Client: The target is a bacterial MerR-family transcriptional regulator: MNVSEFSKHMGVNPHTVRYYDKLGLLDDVYRLPSGHRYFQEKDIAWFEFIQRLKGTGMPIEKIRIYAALRKEGKKTLASRQDMLKEHSAKLQQKIQIEQQHLVKLNDKINLYQCALDGKISLD
The starting antibody Fv is: VH: QVQLVQSGAEVKKPGASVKVSCKASGYTFTEYFMHWVRQAPGQGLEWMGEILPDAGETNYNEKFNTRVTMTRDTSTSTVYMELSSLRSEDTAVYYCVLEILEGPEEFEMYWGQGTTVTVSS VL: DIQLTQSPSFLSASVGDRVTITCSASTSLDYIEWYQQKPGKAPKLLIYTTDNLLSGVPSRFSGSGSGTEFTLTISSLQPEDFATYYCHQDEFDPWTFGQGTKLEIK

Modelled complex:
Amino acid sequence: MNVSEFSKHMGVNPHTVRYYDKLGLLDDVYRLPSGHRYFQEKDIAWFEFIQRLKGTGMPIEKIRIYAALRKEGKKTLASRQDMLKEHSAKLQQKIQIEQQHLVKLNDKINLYQCALDGKISLD
Amino acid sequence: QVQLVQSGAEVKKPGASVKVSCKASGYTFTEYFMHWVRQAPGQGLEWMGEILPDAGETNYNEKFNTRVTMTRDTSTSTVYMELSSLRSEDTAVYYCVLEILEGPEEFEMYWGQGTTVTVSS
Amino acid sequence: DIQLTQSPSFLSASVGDRVTITCSASTSLDYIEWYQQKPGKAPKLLIYTTDNLLSGVPSRFSGSGSGTEFTLTISSLQPEDFATYYCHQDEFDPWTFGQGTKLEIK
């Protein structure tokens, strides 16, 4: 697939694909003799994983480190796992905080219901 | 909102250096390349290079590789472009340019207001 | 470096005219951008990825093309469309721009 076909398949702008490649996030993208990028099936799975890390709030500098470690192969497996464990722990904390906010929001909703029922005055 | 604010106009003599600044705000400064593009009077646009602010990695147009240096200060969210050994043909407006990819469907491009550099004897 | 050659370099047209500007690339490109630049101002992106209008750009602007040939079309020219237009590629480093098309409106 060329960059346009790959971008369409992944549901992203071609500039995003090119940008990820420039950041070193993509595993060595094949270049045709003309210099054009050529994407393979393996690139789909990897791109999806990178999008998942970014979508769950991993900083770009950490994602670049992870990608560089992956290029080194099996000797970095433990380091890569530790990075994902750290990210997972941070994500769990964020989820817990948002749940606490939801509780407080629901408390406020209930307070307004009491006012509408005439049990209290809000003013 | 994204803003790129550049330093003011400069007048330089041949052989001198100029350092143009671009202060960025409204986005995660370290996440995106900042580009520099120049335009000589009455001429087209010429890409000079780029910097990624996280570690300061640079990629220069070969035409300028021996004369251009791009740096950043992450504490002030500012990118700098320094051009040395100035010649009269370096007289131009210099722009910082930011490419932002806000999500899978969106593409945004922001240009600084430009900095006029005049090289005359 | 990828060379972009615009045609024409100068164009004079009347309000209401249909205007077409072409951009020829020295190699096949998957996409290009179009910019508008008014005197004393920074370039403004109009169209990205060949045919996508940027938000806030009037619908009279459109883009098309593939391979080595791309076009910018203004379907009904307005007085505010007086500007210089550039095509741009960022698929290959370095970025390169067309030489520009100066559009004059009577």
């Amino acid at each position: 697939m060329n960059v346009s076909e790959f971008s369409k398949h992944m549901g992203v702008n071609p500039h995003t694909v090119r940008y990820y490649d420039k950041l070193g996030l993509l595993d060595d993208v094949y270049r045709l003799p003309s210099g054009h990028r050529y994407f393979q099936e393996k690139d789909i799975a990897w791109f999806e994983f990178i999008q998942r890390l970014k979508g769950t709030g991993m900083p770009i500098e950490k994602i670049r480190i992870y990608a560089a470690l992956r290029k080194e192969g099996k000797k970095t497996l433990a380091s890569r796992q530790d990075m994902l464990k750290e990210h997972s722990a941070k994500l769990q904390q964020k989820i817990q905080i948002e749940q606490q906010h939801l509780v407080k929001l629901n408390d406020k909703i209930n307070l307004y219901q009491c006012a509408l029922d005439g049990k209290i005055s809000l003013d | 909102q994204v803003q790129l604010v550049q330093s003011g106009a400069e007048v330089k003599k041949p052989g001198a250096s100029v350092k143009v600044s671009c202060k960025a705000s409204g986005y995660t400064f370290t996440e995106y390349f900042m580009h520099w593009v120049r335009q000589a009077p009455g001429q087209g646009l010429e890409w000079m290079g780029e910097i990624l602010p996280d570690a300061g990695e640079t990629n220069y147009n070969e035409k300028f590789n021996t004369r251009v240096t791009m740096t950043r200060d992450t504490s002030t969210s500012t990118v700098y472009m320094e051009l040395s050994s100035l010649r009269s043909e370096d007289t131009a407006v210099y722009y910082c340019v930011l490419e932002i990819l806000e999500g899978p469907e969106e593409f945004e491009m922001y240009w600084g207001q430009g900095t006029t550099v005049t090289v005359s004897s | 470096d990828i060379q972009l050659t615009q045609s024409p370099s100068f164009l004079s047209a009347s309000v209401g005219d249909r205007v077409t500007i072409t951009c020829s690339a020295s190699t096949s490109l998957d996409y290009i951008e179009w910019y508008q630049q008014k005197p004393g101002k920074a370039p403004k992106l109009l169209i990205y990825t060949t045919d996508n209008l940027l938000s806030g750009v009037p619908s009279r602007f459109s883009g098309s093309g593939s391979g080595t040939e791309f076009t910018l079309t203004i379907s009904s020219l307005q007085p505010e469309d007086f500007a210089t237009y550039y095509c741009h590629q960022d698929e290959f480093d370095p970025w390169t721009f067309g030489q520009g098309t100066k559009l004059e409106i009577k």

Where do they meet?

Consultant: Mainly along the target's helix from Pro14 to Leu23, flanked by Val3, His36, Ile60 and Arg64. Numbering runs sequentially along each chain. Every structure and outcome here is computed, not measured.

Client: What about heavy-chain Leu52 to Ile? The leucine rests against target Leu23.

Consultant: That is predicted to be harmless, without improving the design. Isoleucine keeps the contact, probably because it is similarly sized and hydrophobic.

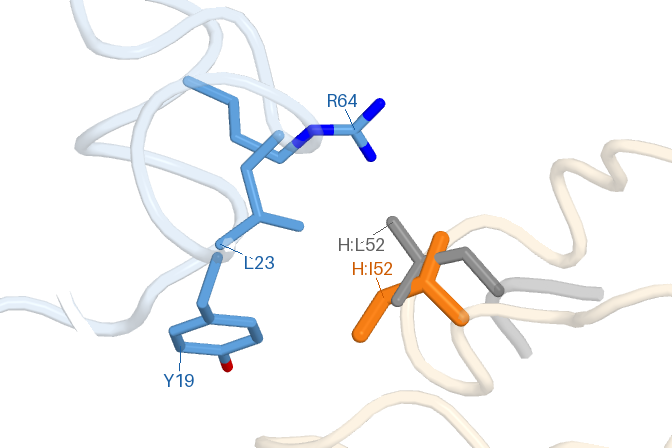
Heavy-chain Leu52 to Ile near target Tyr19, Leu23 and Arg64, with the old side chain gray, the new orange and the target blue. Only one of the repeated predictions is pictured each time, with dashes for its possible hydrogen bonds; the description keeps to bonds found in a majority of the models.

Client: Light-chain Leu29, which grazes target His36, to His?

Consultant: Harmless, by prediction. The histidine finds no lasting contact, so this side chain seems peripheral.

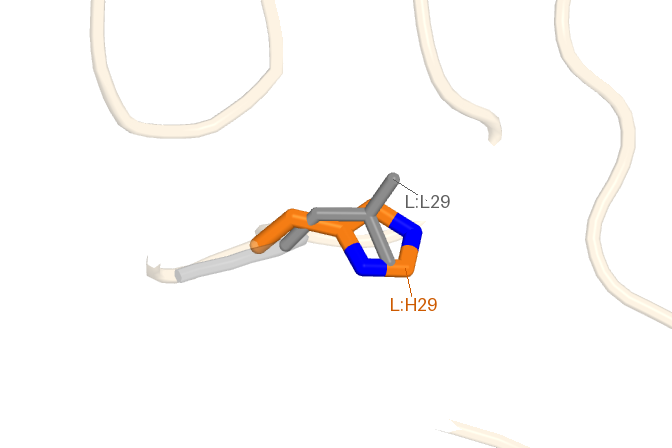
Light-chain Leu29 to His, with no target residue close enough to draw.

Client: Light-chain Asp90 hydrogen-bonds to target His15 and, through its backbone, Arg18. And Asp90 to Glu?

Consultant: The prediction is neutral. Both bonds survive, suggesting room for a longer acid.

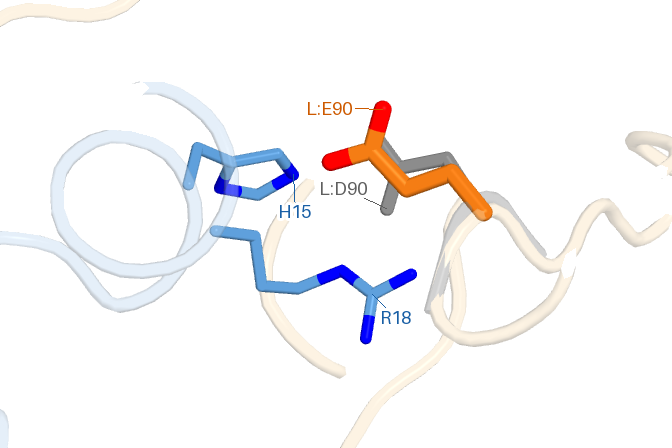
Light-chain Asp90 to Glu beside target His15 and Arg18.

Client: Suppose that replacement joins light-chain Thr27 to Leu, heavy-chain Phe33 to Tyr and heavy-chain Asp54 to Ser. On the target, Thr27 brushes His36, Phe33 meets Tyr19, Lys22 and Leu23, and Asp54 pairs with Arg64.

Consultant: The set is predicted to be harmless. Tyr33 keeps those neighbours, Leu27 leans on His36, and Ser54 trades the salt bridge for a hydrogen bond to target Glu61. Gains and losses may cancel.

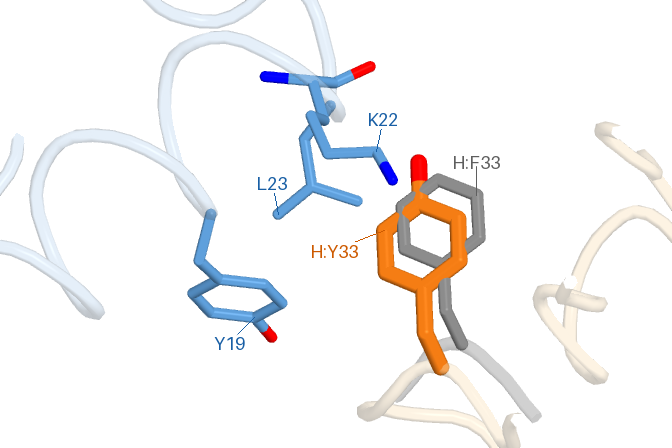
Heavy-chain Phe33 to Tyr among target Tyr19, Lys22 and Leu23.

Client: Light-chain Ser28 makes a backbone hydrogen bond with target His36. What does Ser28 to Asn do?

Consultant: Little is predicted to change. The bond persists, presumably because it needs no particular side chain.

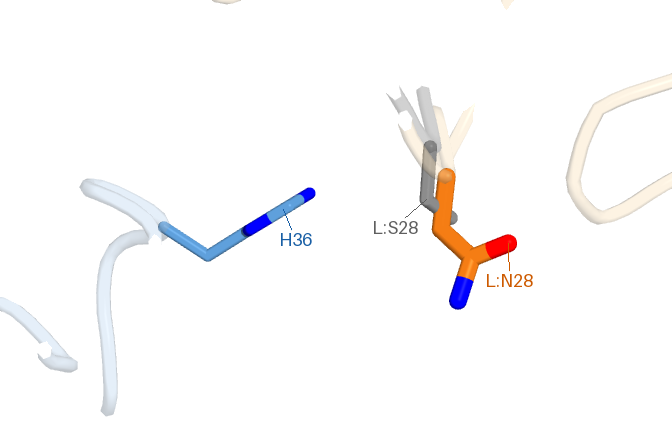
Light-chain Ser28 to Asn beside target His36.

Client: Light-chain Glu33, hydrogen-bonded to target His15, to Met?

Consultant: This step is expected to be harmless. Methionine lies against the histidine, perhaps making up for the lost bond.

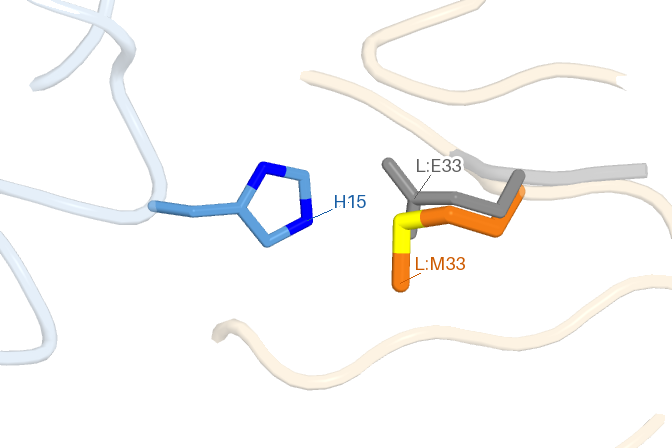
Light-chain Glu33 to Met beside target His15.

Client: How about light-chain Asp90 to Ser, at that contact with target His15 and Arg18?

Consultant: Predicted harmless, so the starting design remains the current lead. Only the backbone bond to Arg18 stays, implying the acid is dispensable.

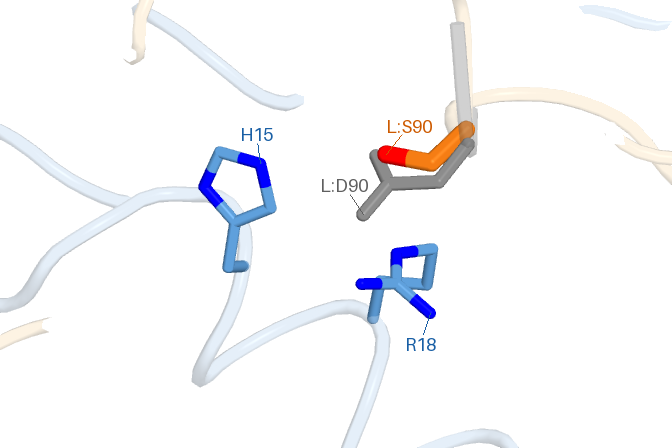
Light-chain Asp90 to Ser near target His15 and Arg18.

Client: Light-chain Asp30 touches target Asn2 and Val3, hydrogen-bonding to the latter's backbone. And Asp30 to Gly?

Consultant: That is predicted to be helpful, and it becomes the current lead. Glycine hardly reaches the target, but light-chain Thr27 now settles against target His36, and light-chain Glu91 against Val3. Removing the side chain may let the loops fit closer.

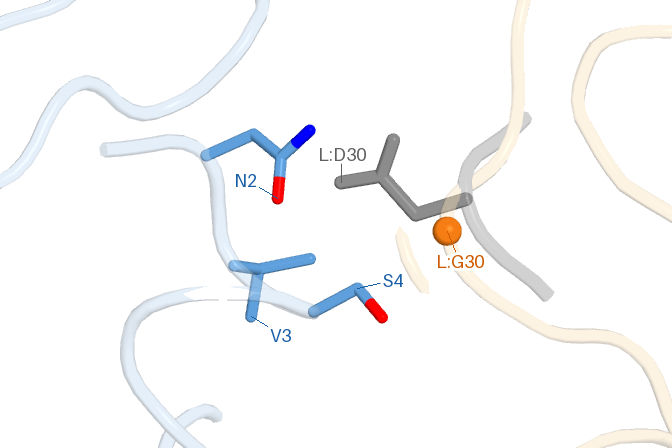
Light-chain Asp30 to Gly near target Asn2, Val3 and Ser4.

Client: Take heavy-chain Tyr32 to Arg, Glu57 to Trp and Phe107 to Gln, with light-chain Tyr48 to Gln. The heavy-chain residues contact target Tyr19, Arg64 and His15, respectively; Tyr48 skims Asn13 and His15.

Consultant: Together they are predicted to be harmful. Gln107 still meets His15 and Gln48 bonds to Asn13, but Arg32 scarcely reaches Tyr19 and Trp57 forfeits the salt bridge. Those losses may matter, though neither is isolated.

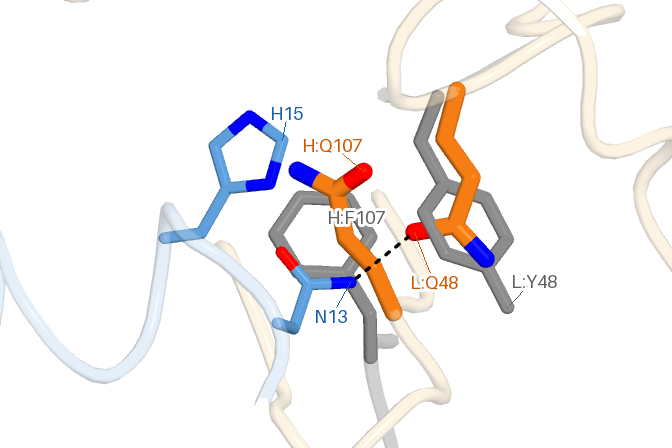
Heavy-chain Phe107 to Gln and light-chain Tyr48 to Gln near target Asn13 and His15.

Client: What of heavy-chain Tyr32 to Ile and Leu52 to Phe, plus light-chain Ser28 to Leu and Asp93 to Ser? Their target partners are Tyr19, Leu23, His36 and Lys22, in order.

Consultant: The prediction is very harmful. Phe52 and Leu28 keep their partners, while Ile32 and Ser93 disengage, and heavy-chain Asp54 loses target Arg64. Leaving Lys22 without its Asp93 salt bridge is one possible cause.

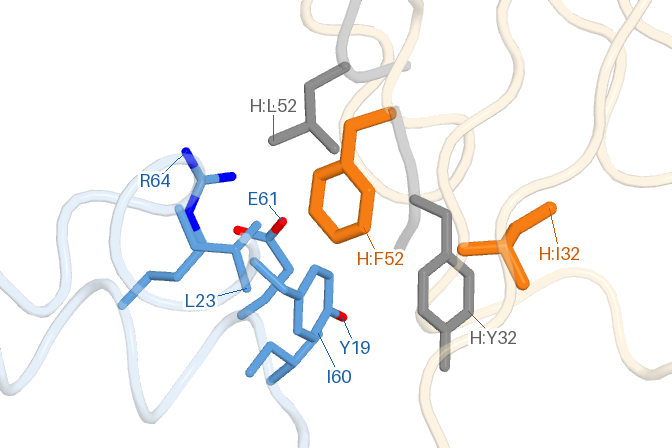
Heavy-chain Leu52 to Phe and Tyr32 to Ile near target Tyr19, Leu23 and Ile60.

Client: Light-chain Ser28 to Thr, where the backbone bonds to target His36?

Consultant: It is predicted to be harmless. Threonine adds a side-chain bond to His36, apparently worth little.

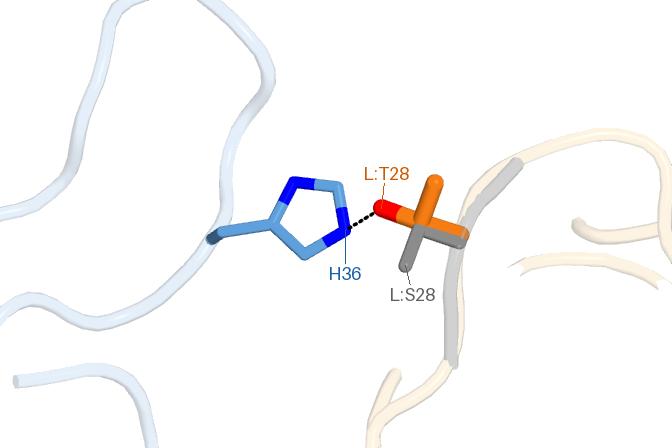
Light-chain Ser28 to Thr beside target His36.

Client: Consider heavy-chain Leu52 to Ser and Gly103 to Phe, with light-chain Tyr31 to Arg and Asp90 to Tyr. On the target, Leu52 touches Leu23, Gly103 grazes Thr16, Tyr31 covers Val3, Pro14 and His15, and Asp90 meets Arg18.

Consultant: This step is predicted to be severely harmful, and the current lead stays. No reliable binding arrangement emerges, so contacts cannot explain it. Crowding or lost hydrophobic cover are only guesses.

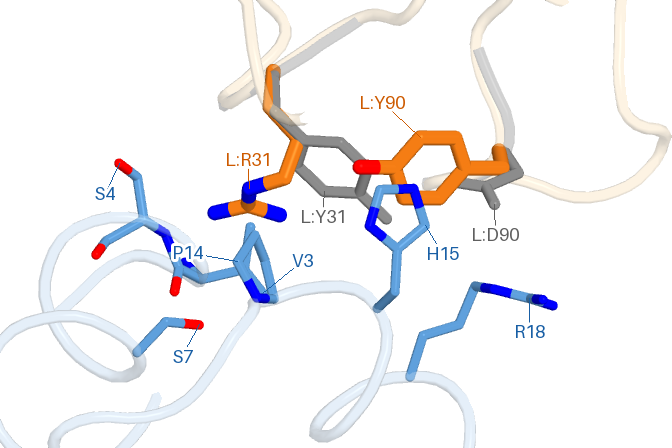
Light-chain Tyr31 to Arg and Asp90 to Tyr, laid onto the earlier pose near target Val3, Pro14, His15 and Arg18.

Client: Heavy-chain Phe107, against target His15, to Tyr?

Consultant: No real difference is predicted. The ring keeps its contact, and the hydroxyl seems to add little.

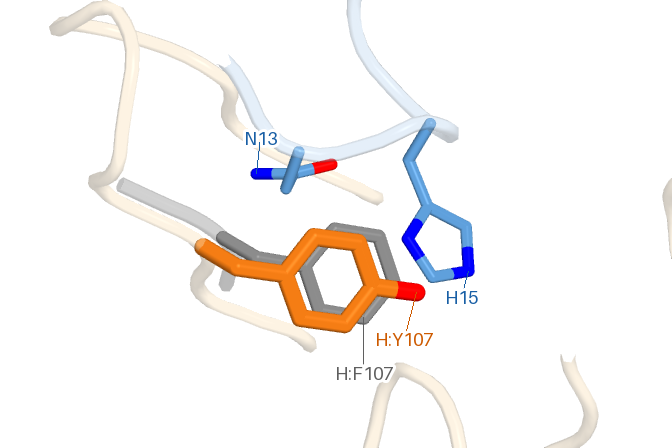
Heavy-chain Phe107 to Tyr near target Asn13 and His15.

Client: And heavy-chain Glu50 to Trp, Leu52 to Phe, Glu57 to Asp and Glu105 to Leu? Glu50 and Glu57 pair with target Lys22 and Arg64, Leu52 touches Leu23, and Glu105 skirts Gly11 to Asn13.

Consultant: The combination is predicted to be helpful and becomes the current lead. Trp50 lies along Lys22, whose charge now pairs with heavy-chain Glu99. Phe52 spans target Leu23 and Ile60, Leu105 meets Val12, and Asp57 holds Arg64, though heavy-chain Asp54 lets go and Tyr32 leaves target Tyr19. Broader hydrophobic cover plausibly helps, but no replacement earns individual credit, and Phe52 also appears in a harmful set.

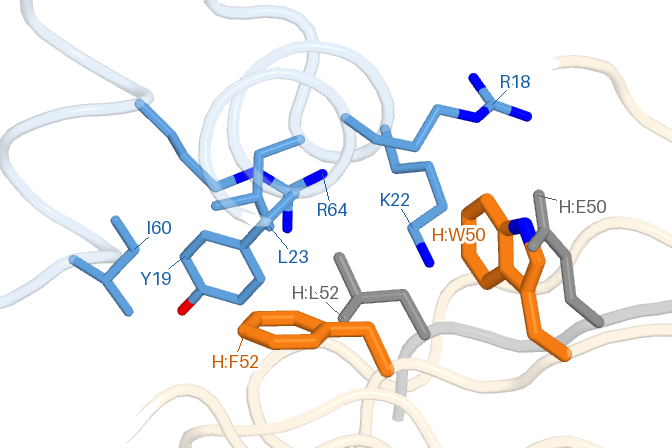
Heavy-chain Leu52 to Phe and Glu50 to Trp near target Lys22, Leu23 and Ile60.

Client: What about heavy-chain Leu101 to Phe, with light-chain Tyr31 to Phe, Asp90 to Ser and Phe92 to Tyr? On the target, Leu101 touches His15, Thr16 and Tyr19; Tyr31, Val3, Pro14 and His15; Asp90, His15 and Arg18; and Phe92, His36.

Consultant: Harmful, the prediction says. Phe31 keeps its neighbours and Tyr92 gains a bond to His36, but Phe101 loses Thr16 and Ser90 loses Arg18. Ser90 alone is tolerated in the starting design, so the cause is unclear.

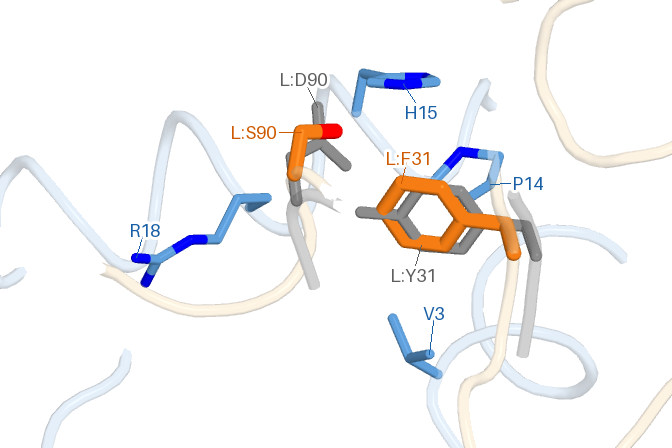
Light-chain Tyr31 to Phe and Asp90 to Ser near target Val3, Pro14, His15 and Arg18.

Client: Heavy-chain Phe33 to Val, Phe52 to Tyr, Asp54 to Tyr and Phe107 to Leu? Phe33 contacts target Tyr19, Lys22 and Leu23, Phe52 Leu23 and Ile60, and Phe107 His15; Asp54 sits near like-charged Glu61.

Consultant: These are predicted to be strongly harmful. Tyr54 meets Glu61 and Leu107 keeps His15, but Val33 reaches only Tyr19, Tyr52 exchanges Ile60 for Arg64, and heavy-chain Glu99 loses Lys22. Uncovering the Lys22 and Leu23 patch may contribute.

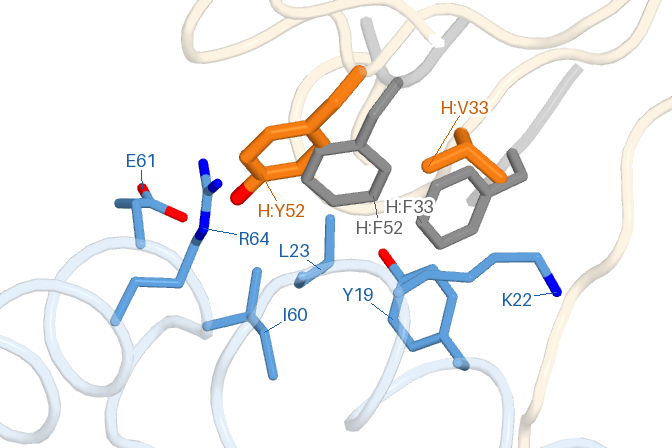
Heavy-chain Phe52 to Tyr and Phe33 to Val near target Tyr19, Lys22, Leu23 and Ile60.

Client: Which design is best overall?

Consultant: The one with light-chain Gly30 and heavy-chain Trp50, Phe52, Asp57 and Leu105. It is predicted to be far better than the start, with moderate confidence in its interface: VH: QVQLVQSGAEVKKPGASVKVSCKASGYTFTEYFMHWVRQAPGQGLEWMGWIFPDAGDTNYNEKFNTRVTMTRDTSTSTVYMELSSLRSEDTAVYYCVLEILEGPLEFEMYWGQGTTVTVSS VL: DIQLTQSPSFLSASVGDRVTITCSASTSLGYIEWYQQKPGKAPKLLIYTTDNLLSGVPSRFSGSGSGTEFTLTISSLQPEDFATYYCHQDEFDPWTFGQGTKLEIK

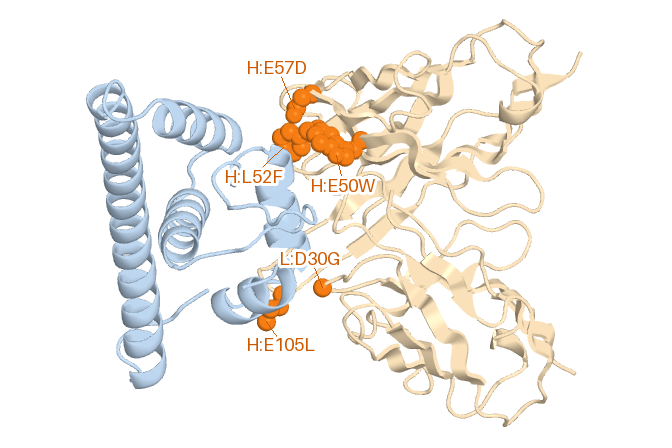
The final complex, target pale blue and binder pale orange, with changed side chains as orange spheres.

Client: So what does this target want?

Consultant: The predictions favor aromatic rings at heavy-chain 33, 50 and 52 over target Tyr19, Lys22, Leu23 and Ile60, with leucines at heavy-chain 101 and 105 against Thr16 and Val12. Rings at light-chain 31 and heavy-chain 107 flank target His15. Acids at heavy-chain 57 and 99 and light-chain 93 answer target Arg64, Lys22 and Arg18. Glycine is favored at light-chain 30, while light-chain 28 and 90 tolerate modest changes. The predictions argue against shrinking heavy-chain Phe33, putting arginine at light-chain 31 or stripping the basic residues of their acid partners, though those warnings rest on combined replacements.